How does a small antibody domain grip a surface made largely of loops, where acidic and basic side chains lie among scattered hydrophobic ones? Polar groups that give up water need new partners, and the nonpolar patches need something that fits them. That was the problem posed by this site on an MmcQ/YjbR family DNA-binding protein from Bacteroidota.

The target sequence: MNIEEFREYCLSIKGSEEQFSLQTKKILVFKVVSKVFAYLLIEPEDSIFKAYLKCDPERSVELRESYHGINPDKFVTLMWNWITLESDVPDELIKELIQHSADEVIKKLPKKKQEEYRLL

The starting binder, a nanobody: QVQLQESGGGLVQAGGSLRLSCAASGTIDGSDRSGWYRQAPGKQREWVAGINTNGGLFYADFVKGRFTISRDNAKNTVFLQMNSLKPEDTAVYYCNRYNGGTPFRSSPWGKGTQVTVSS

In silico complex, binder last:
Amino acid sequence: MNIEEFREYCLSIKGSEEQFSLQTKKILVFKVVSKVFAYLLIEPEDSIFKAYLKCDPERSVELRESYHGINPDKFVTLMWNWITLESDVPDELIKELIQHSADEVIKKLPKKKQEEYRLL
Amino acid sequence: QVQLQESGGGLVQAGGSLRLSCAASGTIDGSDRSGWYRQAPGKQREWVAGINTNGGLFYADFVKGRFTISRDNAKNTVFLQMNSLKPEDTAVYYCNRYNGGTPFRSSPWGKGTQVTVSS
């Protein structure tokens, strides 16, 4: 999966909105209900395109052990992972992880907001 | 800051072998994940092999069985043993290392080491 395919799939998520990070302008940020579910580095210094996605802690450990392209954050949130694009990570898994990240973000919203999202 | 130096490339006949080295200078511990990439002229850089932070070894399908990645933590060096080389393996080979940083931090590429496989 290349950078454009990743971006397109993030935008296909129901209620997804895109914006540049105002601090760096090198990162695309994807939100649902004003909450970030994905980051995409569009100008990495090493030319290795990377994304940052949320996954439950137990699955995160399993993914990091199964793929060279999935790594922990040095400053560790238990749920956030680096996904290296154009690596050993299959496209179908990346698509699943994008949707999963959005789902994780939505389930932590107040019930009223969750209901509003379901009706979109 | 960590600086990386690739070496061990050269000209070799098809079927030959080369051993690439990636030495790190500066402060680095043995918990870093490491990877080898290659780029042929006019082609995109592609991932070749890697070691994750727990020592797991990973290979691209096109090189599995011919290349072996290893690490010597005492010398702060990562190796790529390349056997049964083919002309399509001709490329500049780069190593990259991550110490589990954030998505906003990346290590710059070194100059790489040229591998040329003649038929």
């Amino acid at each position: 999966m290349n950078i454009e395919e990743f971006r397109e799939y993030c935008l296909s998520i129901k209620g997804s909105e895109e914006q540049f990070s105002l601090q760096t302008k090198k990162i695309l940020v994807f939100k649902v209900v004003s909450k970030v579910f994905a980051y995409l580095l569009i100008e990495p210094e090493d030319s290795i395109f990377k994304a940052y996605l949320k996954c439950d802690p137990e699955r995160s450990v399993e993914l990091r052990e199964s793929y060279h392209g999935i790594n922990p954050d040095k400053f560790v949130t238990l749920m956030w992972n680096w996904i290296t694009l154009e690596s050993d990570v299959p496209d179908e898994l990346i698509k699943e992880l994008i949707q999963h990240s959005a789902d994780e973000v939505i389930k932590k919203l107040p019930k009223k907001k969750q209901e509003e999202y379901r009706l979109l | 800051q960590v600086q990386l130096q690739e070496s061990g490339g050269g000209l070799v006949q098809a079927g030959g072998s080369l051993r690439l080295s990636c030495a790190a200078s500066g402060t680095i511990d043995g918990s870093d994940r490491s990877g080898w990439y290659r780029q042929a002229p006019g082609k995109q850089r592609e991932w070749v092999a890697g070691i994750n932070t727990n020592g797991g070894l990973f290979y691209a399908d096109f090189v599995k069985g011919r290349f072996t990645i290893s690490r010597d933590n005492a010398k702060n060096t990562v190796f790529l043993q390349m056997n049964s080389l083919k002309p399509e393996d001709t490329a500049v080979y780069y190593c990259n290392r991550y110490n589990g940083g954030t998505p906003f931090r990346s290590s710059p590429w070194g100059k790489g080491t040229q591998v040329t496989v003649s038929s």

All structures and binding outcomes here came from computational prediction, and none was measured in an assay. Residues are numbered sequentially along each chain, without an antibody numbering scheme.

In the starting model, the nanobody's CDR1 and CDR2 loops and framework Trp47 gathered around the target's His68. CDR3 reached across to the target's Ile27, Asp46, Lys50 and Trp82, while framework Tyr37 and Trp109 rested against its Ile48. Each variant carried one mutation in the binder and was compared with the parent sequence, meaning the best design up to that point.

Ser107Gly removed a CDR3 side chain that only grazed the target's Asp46. Predicted binding increased, and this variant became the parent sequence. Glycine made no more contact than serine, but the binder's Arg33 gained hydrogen bonds to the target backbone at Arg64 and Ile70, while Tyr98 lost its packing against target Lys50. A more flexible loop may have let the whole interface resettle.

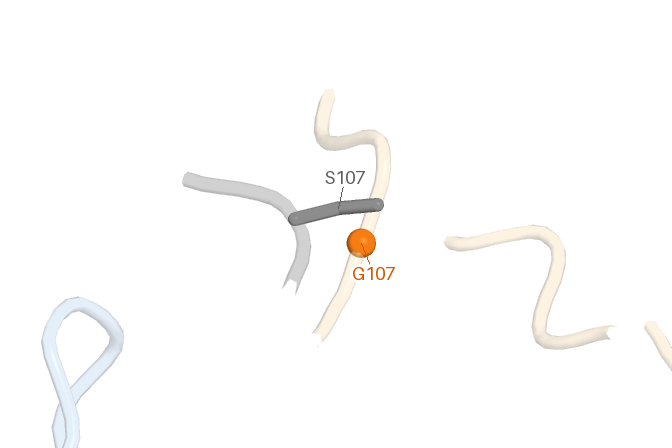
Ser107Gly, with the old side chain gray and the new residue orange; target residues, blue in these close-ups, are too distant to appear here. Dashes in these pictures mark polar contacts in a single prediction; the description keeps to bonds found in a majority of the models.

Gly101Trp placed a large ring in CDR3, where the glycine backbone hydrogen-bonded to the target's Trp82. Modelled binding came out about equal, so glycine stayed. Tryptophan packed against target Lys50 and Trp82 and made a backbone hydrogen bond with Lys74, but these contacts brought no net gain.

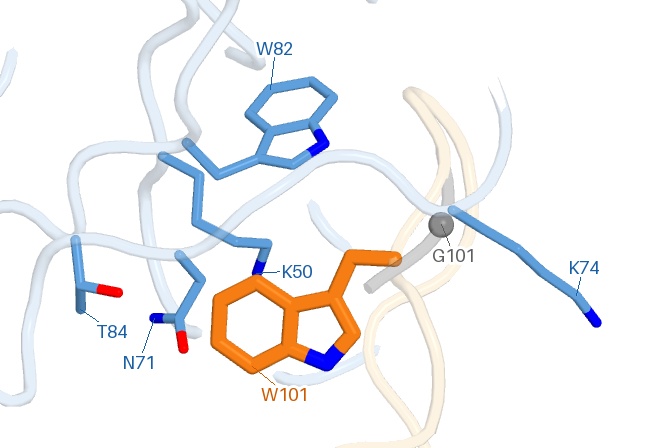
Gly101Trp with target Lys50, Lys74 and Trp82.

Gly35Asn added an amide in CDR1, at a position in faint contact with the target's His68. It was predicted to be highly unfavorable and was dropped. The model could no longer place the binder reliably, so the reason is a guess: asparagine's shape or reach may not have suited the space beside the histidine.

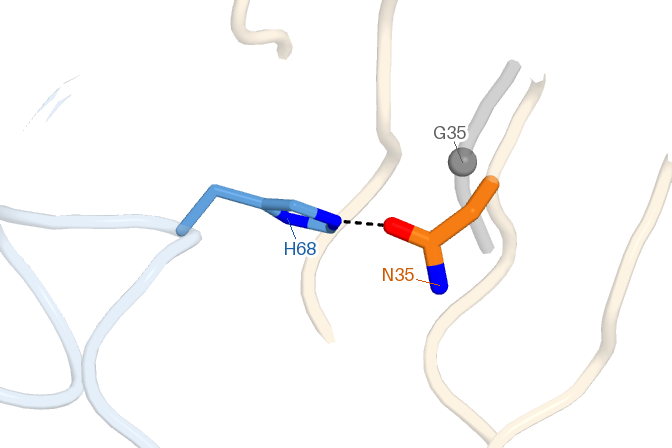
Gly35Asn beside target His68.

Phe104Leu changed a CDR3 ring that lay against the target's Ile27. Binding was expected to stay level, and phenylalanine was kept. Leucine packed against target Lys26 instead, suggesting that another hydrophobic side chain could do comparable work here.

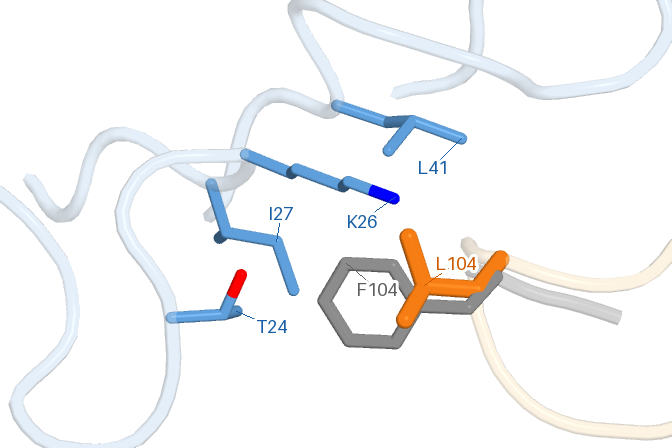
Phe104Leu with target Thr24, Lys26, Ile27 and Leu41.

Arg33Lys altered a CDR1 residue that hydrogen-bonded to the target's Asn71 and to its backbone at Arg64, Tyr67, His68 and Ile70. Predicted binding came out stronger, making this the new parent sequence. Lysine kept these bonds except the one to His68, and packed against His68 and Asn71. Its compact ammonium group probably fitted among the backbone carbonyl oxygens better than arginine's broad, flat tip. Nearby, the binder's Asn52 switched a backbone partner from target Arg64 to Glu65.

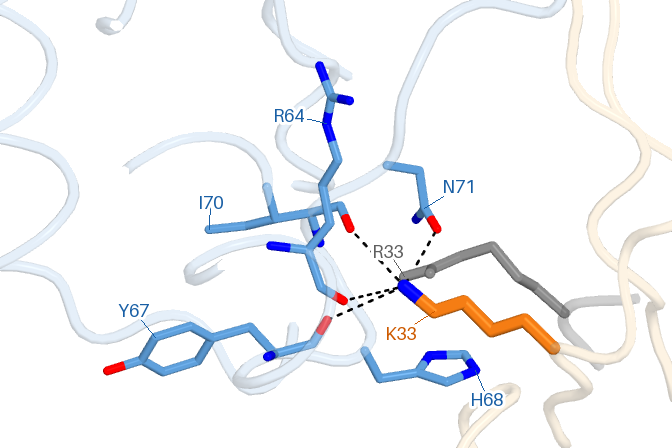
Arg33Lys with target Arg64, Tyr67, His68, Ile70 and Asn71.

Asn52Lys replaced a CDR2 amide that hydrogen-bonded to the target backbone at Glu65 and Tyr67 and leaned on His68. The model found it unfavorable, and asparagine remained. Lysine formed a salt bridge with Glu65 and still bonded to its backbone, but lost Tyr67 and His68. A charge pair apparently could not replace the close fit of a short polar side chain.

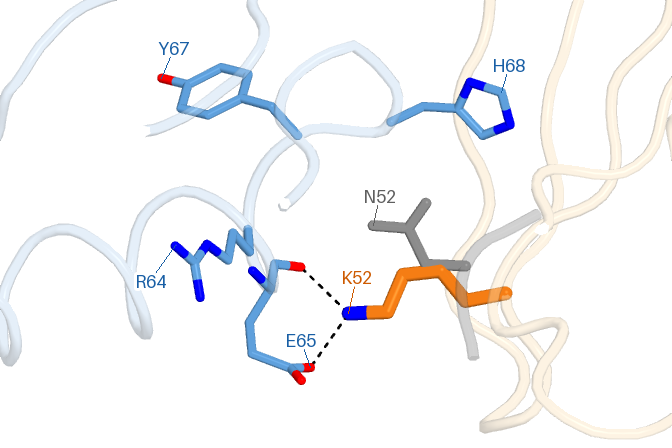
Asn52Lys with target Glu65, Tyr67 and His68.

Ser34Trp enlarged a CDR1 residue whose backbone hydrogen-bonded to the target's His68. Expected binding held level, leaving the parent sequence unchanged. The bond survived and the ring added no contact, which suggested that this side chain pointed away from the target.

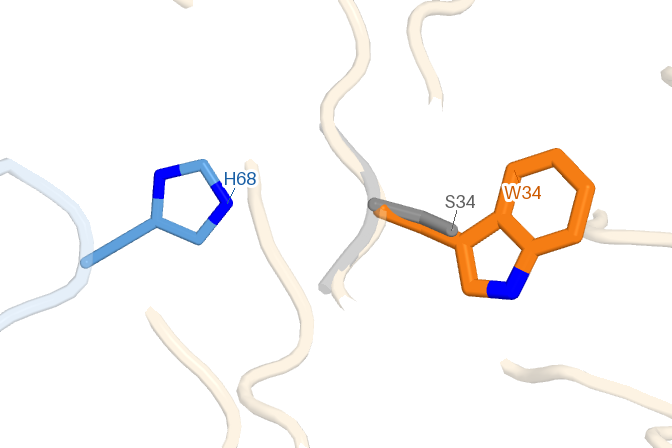
Ser34Trp near target His68.

Pro103Asn opened up a CDR3 position that packed against the target's Ile27 and Trp82. Computed binding was about the same, and proline stayed. Asparagine found no lasting contact, but the neighboring Phe104 picked up Trp82, perhaps making up for the loss.

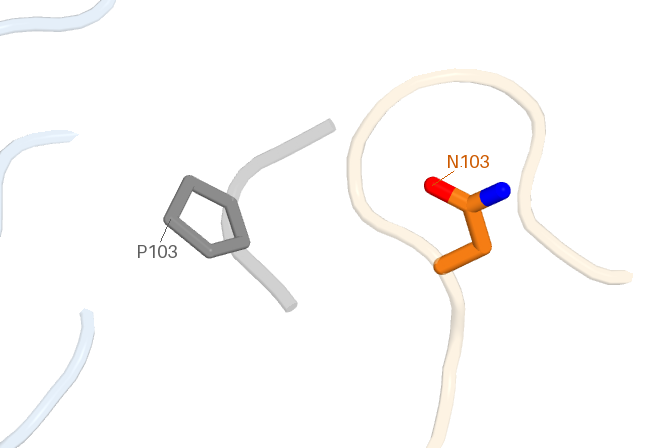
Pro103Asn, with the old binder laid onto the new pose and no target residue close enough to draw.

Lys33Asn shortened and neutralized the side chain that reached the target's Asn71 and its backbone at Arg64, Tyr67 and Ile70. It was predicted to be very unfavorable, so lysine was retained. Asparagine hydrogen-bonded to His68 and Asn71 but missed the backbone groups that lysine had held. Both lysine and arginine had reached them, so length and positive charge probably mattered.

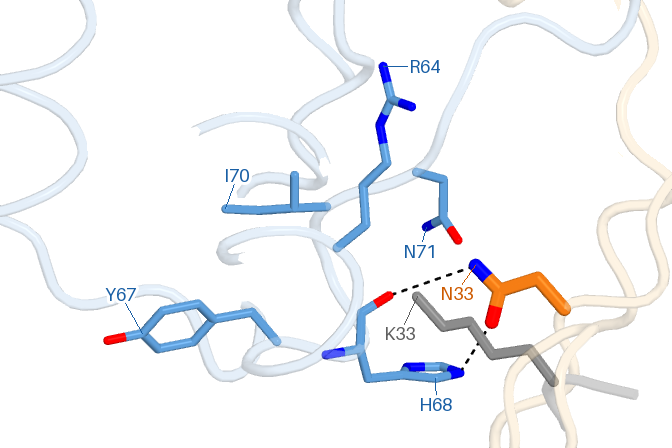
Lys33Asn with target Arg64, Tyr67, His68, Ile70 and Asn71.

Asn52Phe put an aromatic ring in place of the amide that met the target's Glu65, Tyr67 and His68. Expected binding fell sharply, and the variant was set aside. No dependable pose emerged. Phenylalanine's side chain cannot hydrogen-bond to a backbone and, like lysine, may have been too large for this spot.

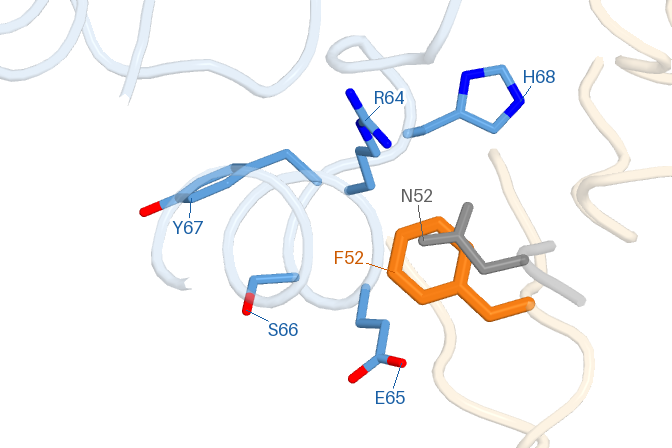
Asn52Phe with target Glu65, Ser66, Tyr67 and His68.

Ser34Tyr revisited the residue that held the target's His68 through its backbone. Predicted binding came out about equal, and serine was kept. The bond persisted, as with tryptophan, again suggesting that the side chain mattered little. The binder's Lys33 lost its bonds to target Arg64 and Tyr67 without an evident cost, a caution against reading too much into individual modelled contacts.

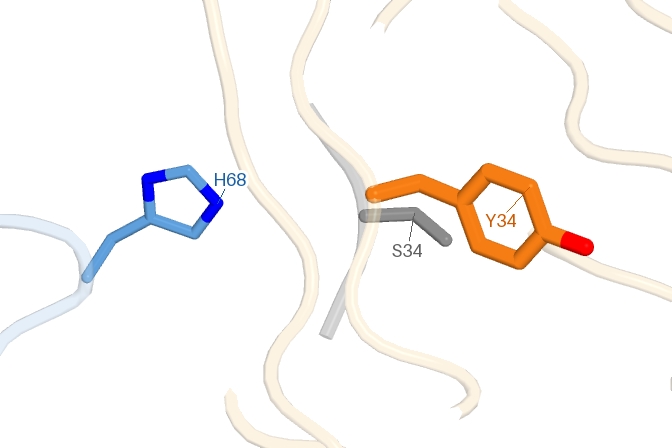
Ser34Tyr near target His68.

Gly50Arg introduced a long, charged side chain in CDR2, where glycine just brushed the target's His68. The prediction was strongly unfavorable, and glycine stayed. The model gave no trustworthy arrangement of the complex. Glycine may have been leaving room that the histidine or the surrounding binder residues needed.

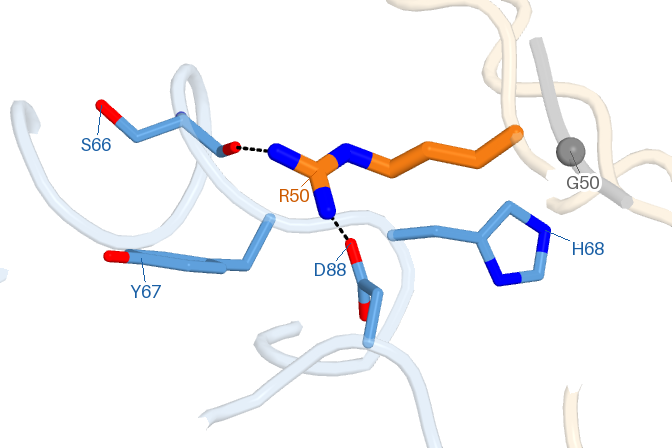
Gly50Arg with target Ser66, Tyr67, His68 and Asp88.

Pro103Lys again replaced the proline lying against the target's Ile27 and Trp82. Binding was expected to remain level, so the parent sequence stood. Lysine packed against the same residues, presumably through its hydrocarbon stem. Together with the asparagine result, this suggested a tolerant position.

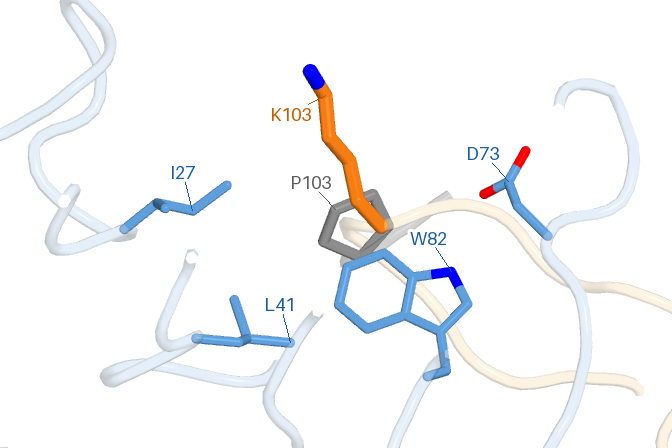
Pro103Lys with target Ile27, Leu41, Asp73 and Trp82.

Gly35Thr added a small, branched side chain where glycine barely reached the target's His68. Modelled binding came out stronger, and the mutation joined the parent sequence. Threonine hydrogen-bonded to His68, as the binder's Asn52 now did too, while Trp47 gave up its own bond to that residue. Threonine holds its polar group closer to the backbone than asparagine does, which may explain why it fitted where the amide had not.

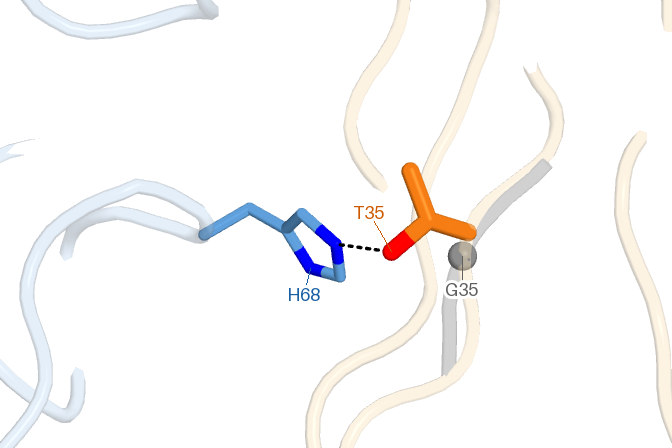
Gly35Thr beside target His68.

Gly50Ala added just a methyl group to the CDR2 glycine at the edge of the target's His68. It was computed to be highly unfavorable and was not kept. As with arginine, the binder could not be placed with confidence. Such a small change pointed to a lack of room for any side chain, or to a backbone shape that needed glycine.

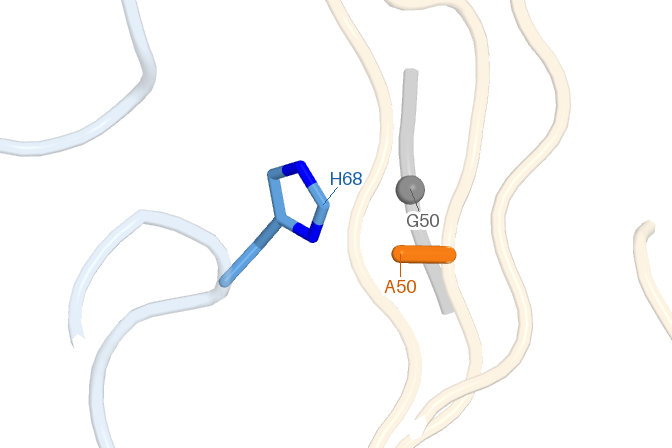
Gly50Ala beside target His68.

Tyr98Asp replaced a CDR3 ring that by now packed against the target's Asn71 and hydrogen-bonded to the backbone of Pro72. Expected binding decreased, and tyrosine remained. Aspartate formed a salt bridge with target Lys50 but abandoned both earlier partners, and the binder's Lys33 and Asn52 lost bonds to the target backbone. The ring may have helped to seat that whole part of the interface.

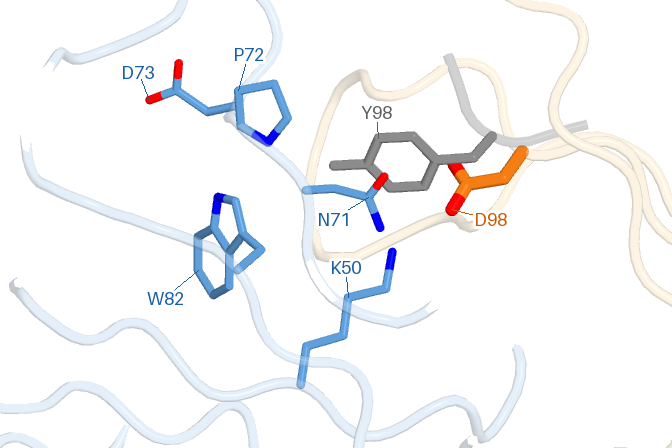
Tyr98Asp with target Lys50, Asn71 and Pro72.

Gly100Arg changed a CDR3 glycine that shared a backbone-to-backbone hydrogen bond with the target's Lys74. Predicted binding was far weaker, so glycine was retained. No reliable pose was available to show why. Arginine might have obstructed the close approach of the backbones, or been repelled by the lysine.

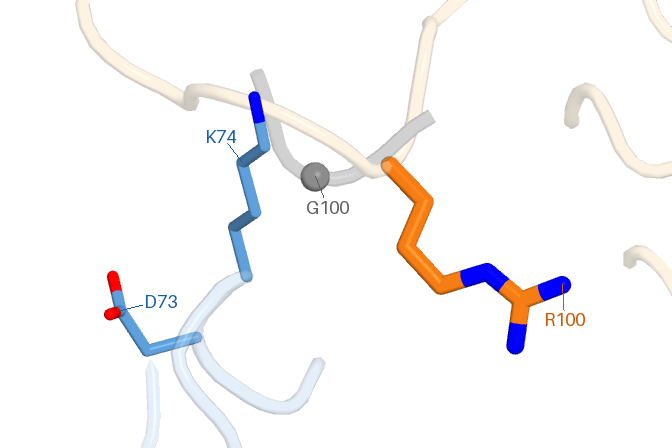
Gly100Arg with target Asp73 and Lys74.

Phe104Arg exchanged a ring that now packed against the target's Lys26, Ile27, Leu41 and Glu45, at a position that also shared a backbone hydrogen bond with Glu45. The model judged it unfavorable, and phenylalanine stayed. Arginine kept the Glu45 contacts and added a salt bridge there, but left the other residues behind. Since leucine had been tolerated in an earlier parent sequence, the likely cost was lost hydrophobic packing.

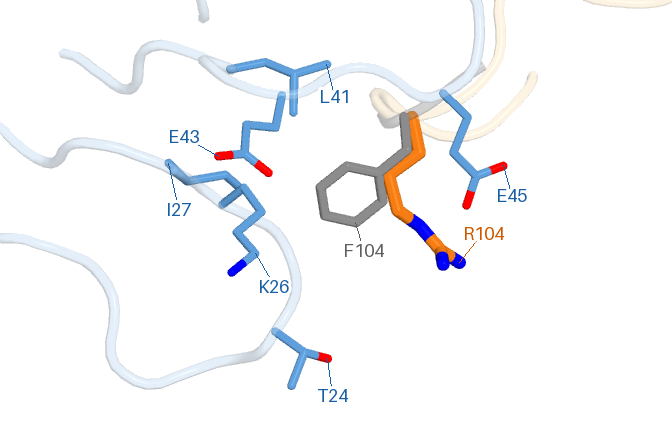
Phe104Arg with target Lys26, Ile27, Leu41 and Glu45.

Ser106Glu lengthened a CDR3 residue that hydrogen-bonded to the target's Asp46 through both backbone and side chain. Expected binding dropped steeply, and serine was kept. Glutamate formed a salt bridge with target Lys50, but only packed against Asp46. Losing the hydrogen bonds and crowding like charges together probably outweighed the new pairing.

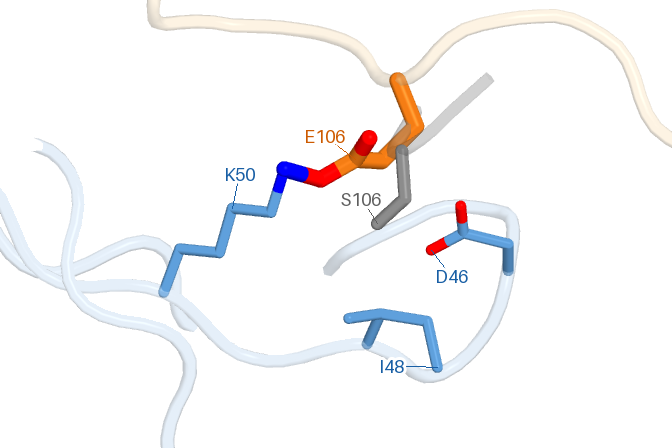
Ser106Glu with target Asp46, Ile48 and Lys50.

The best design overall was Arg33Lys + Gly35Thr + Ser107Gly. It was predicted to bind far better than the starting nanobody, although confidence in its modelled interface was only moderate.

Its sequence: QVQLQESGGGLVQAGGSLRLSCAASGTIDGSDKSTWYRQAPGKQREWVAGINTNGGLFYADFVKGRFTISRDNAKNTVFLQMNSLKPEDTAVYYCNRYNGGTPFRSGPWGKGTQVTVSS

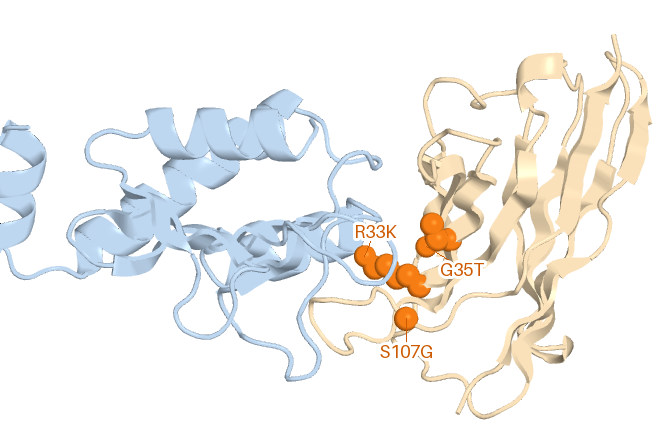
The final complex, with the target pale blue, the binder pale orange and the side chains that differ from the start shown as orange spheres.

Above all, the predictions favored a close polar fit around the target's His68. That meant a long, positive side chain at binder position 33, preferably lysine, to reach the backbone between target Arg64 and Ile70. It also meant threonine at 35 and asparagine at 52 to hydrogen-bond with the histidine, and glycine at 50. The binder's Trp47 and Phe58 packed around this region, and Tyr37 and Trp109 covered target Ile48, though none of them was varied.

In CDR3, the predictions favored tyrosine at 98 against target Asn71 and Pro72, glycine at 100 beside Lys74, a hydrophobic residue at 104 near Lys26 and Ile27, serine's small hydroxyl at 106 for Asp46, and glycine at 107. Binder positions 34, 101 and 103 accepted the replacements tried without a predicted gain. The changes to avoid were side chains at 50 or 100, asparagine at 33 or 35, bulk at 52, and salt bridges bought at the expense of existing packing or hydrogen bonds, a trade that lowered predicted binding at 52, 98, 104 and 106 alike.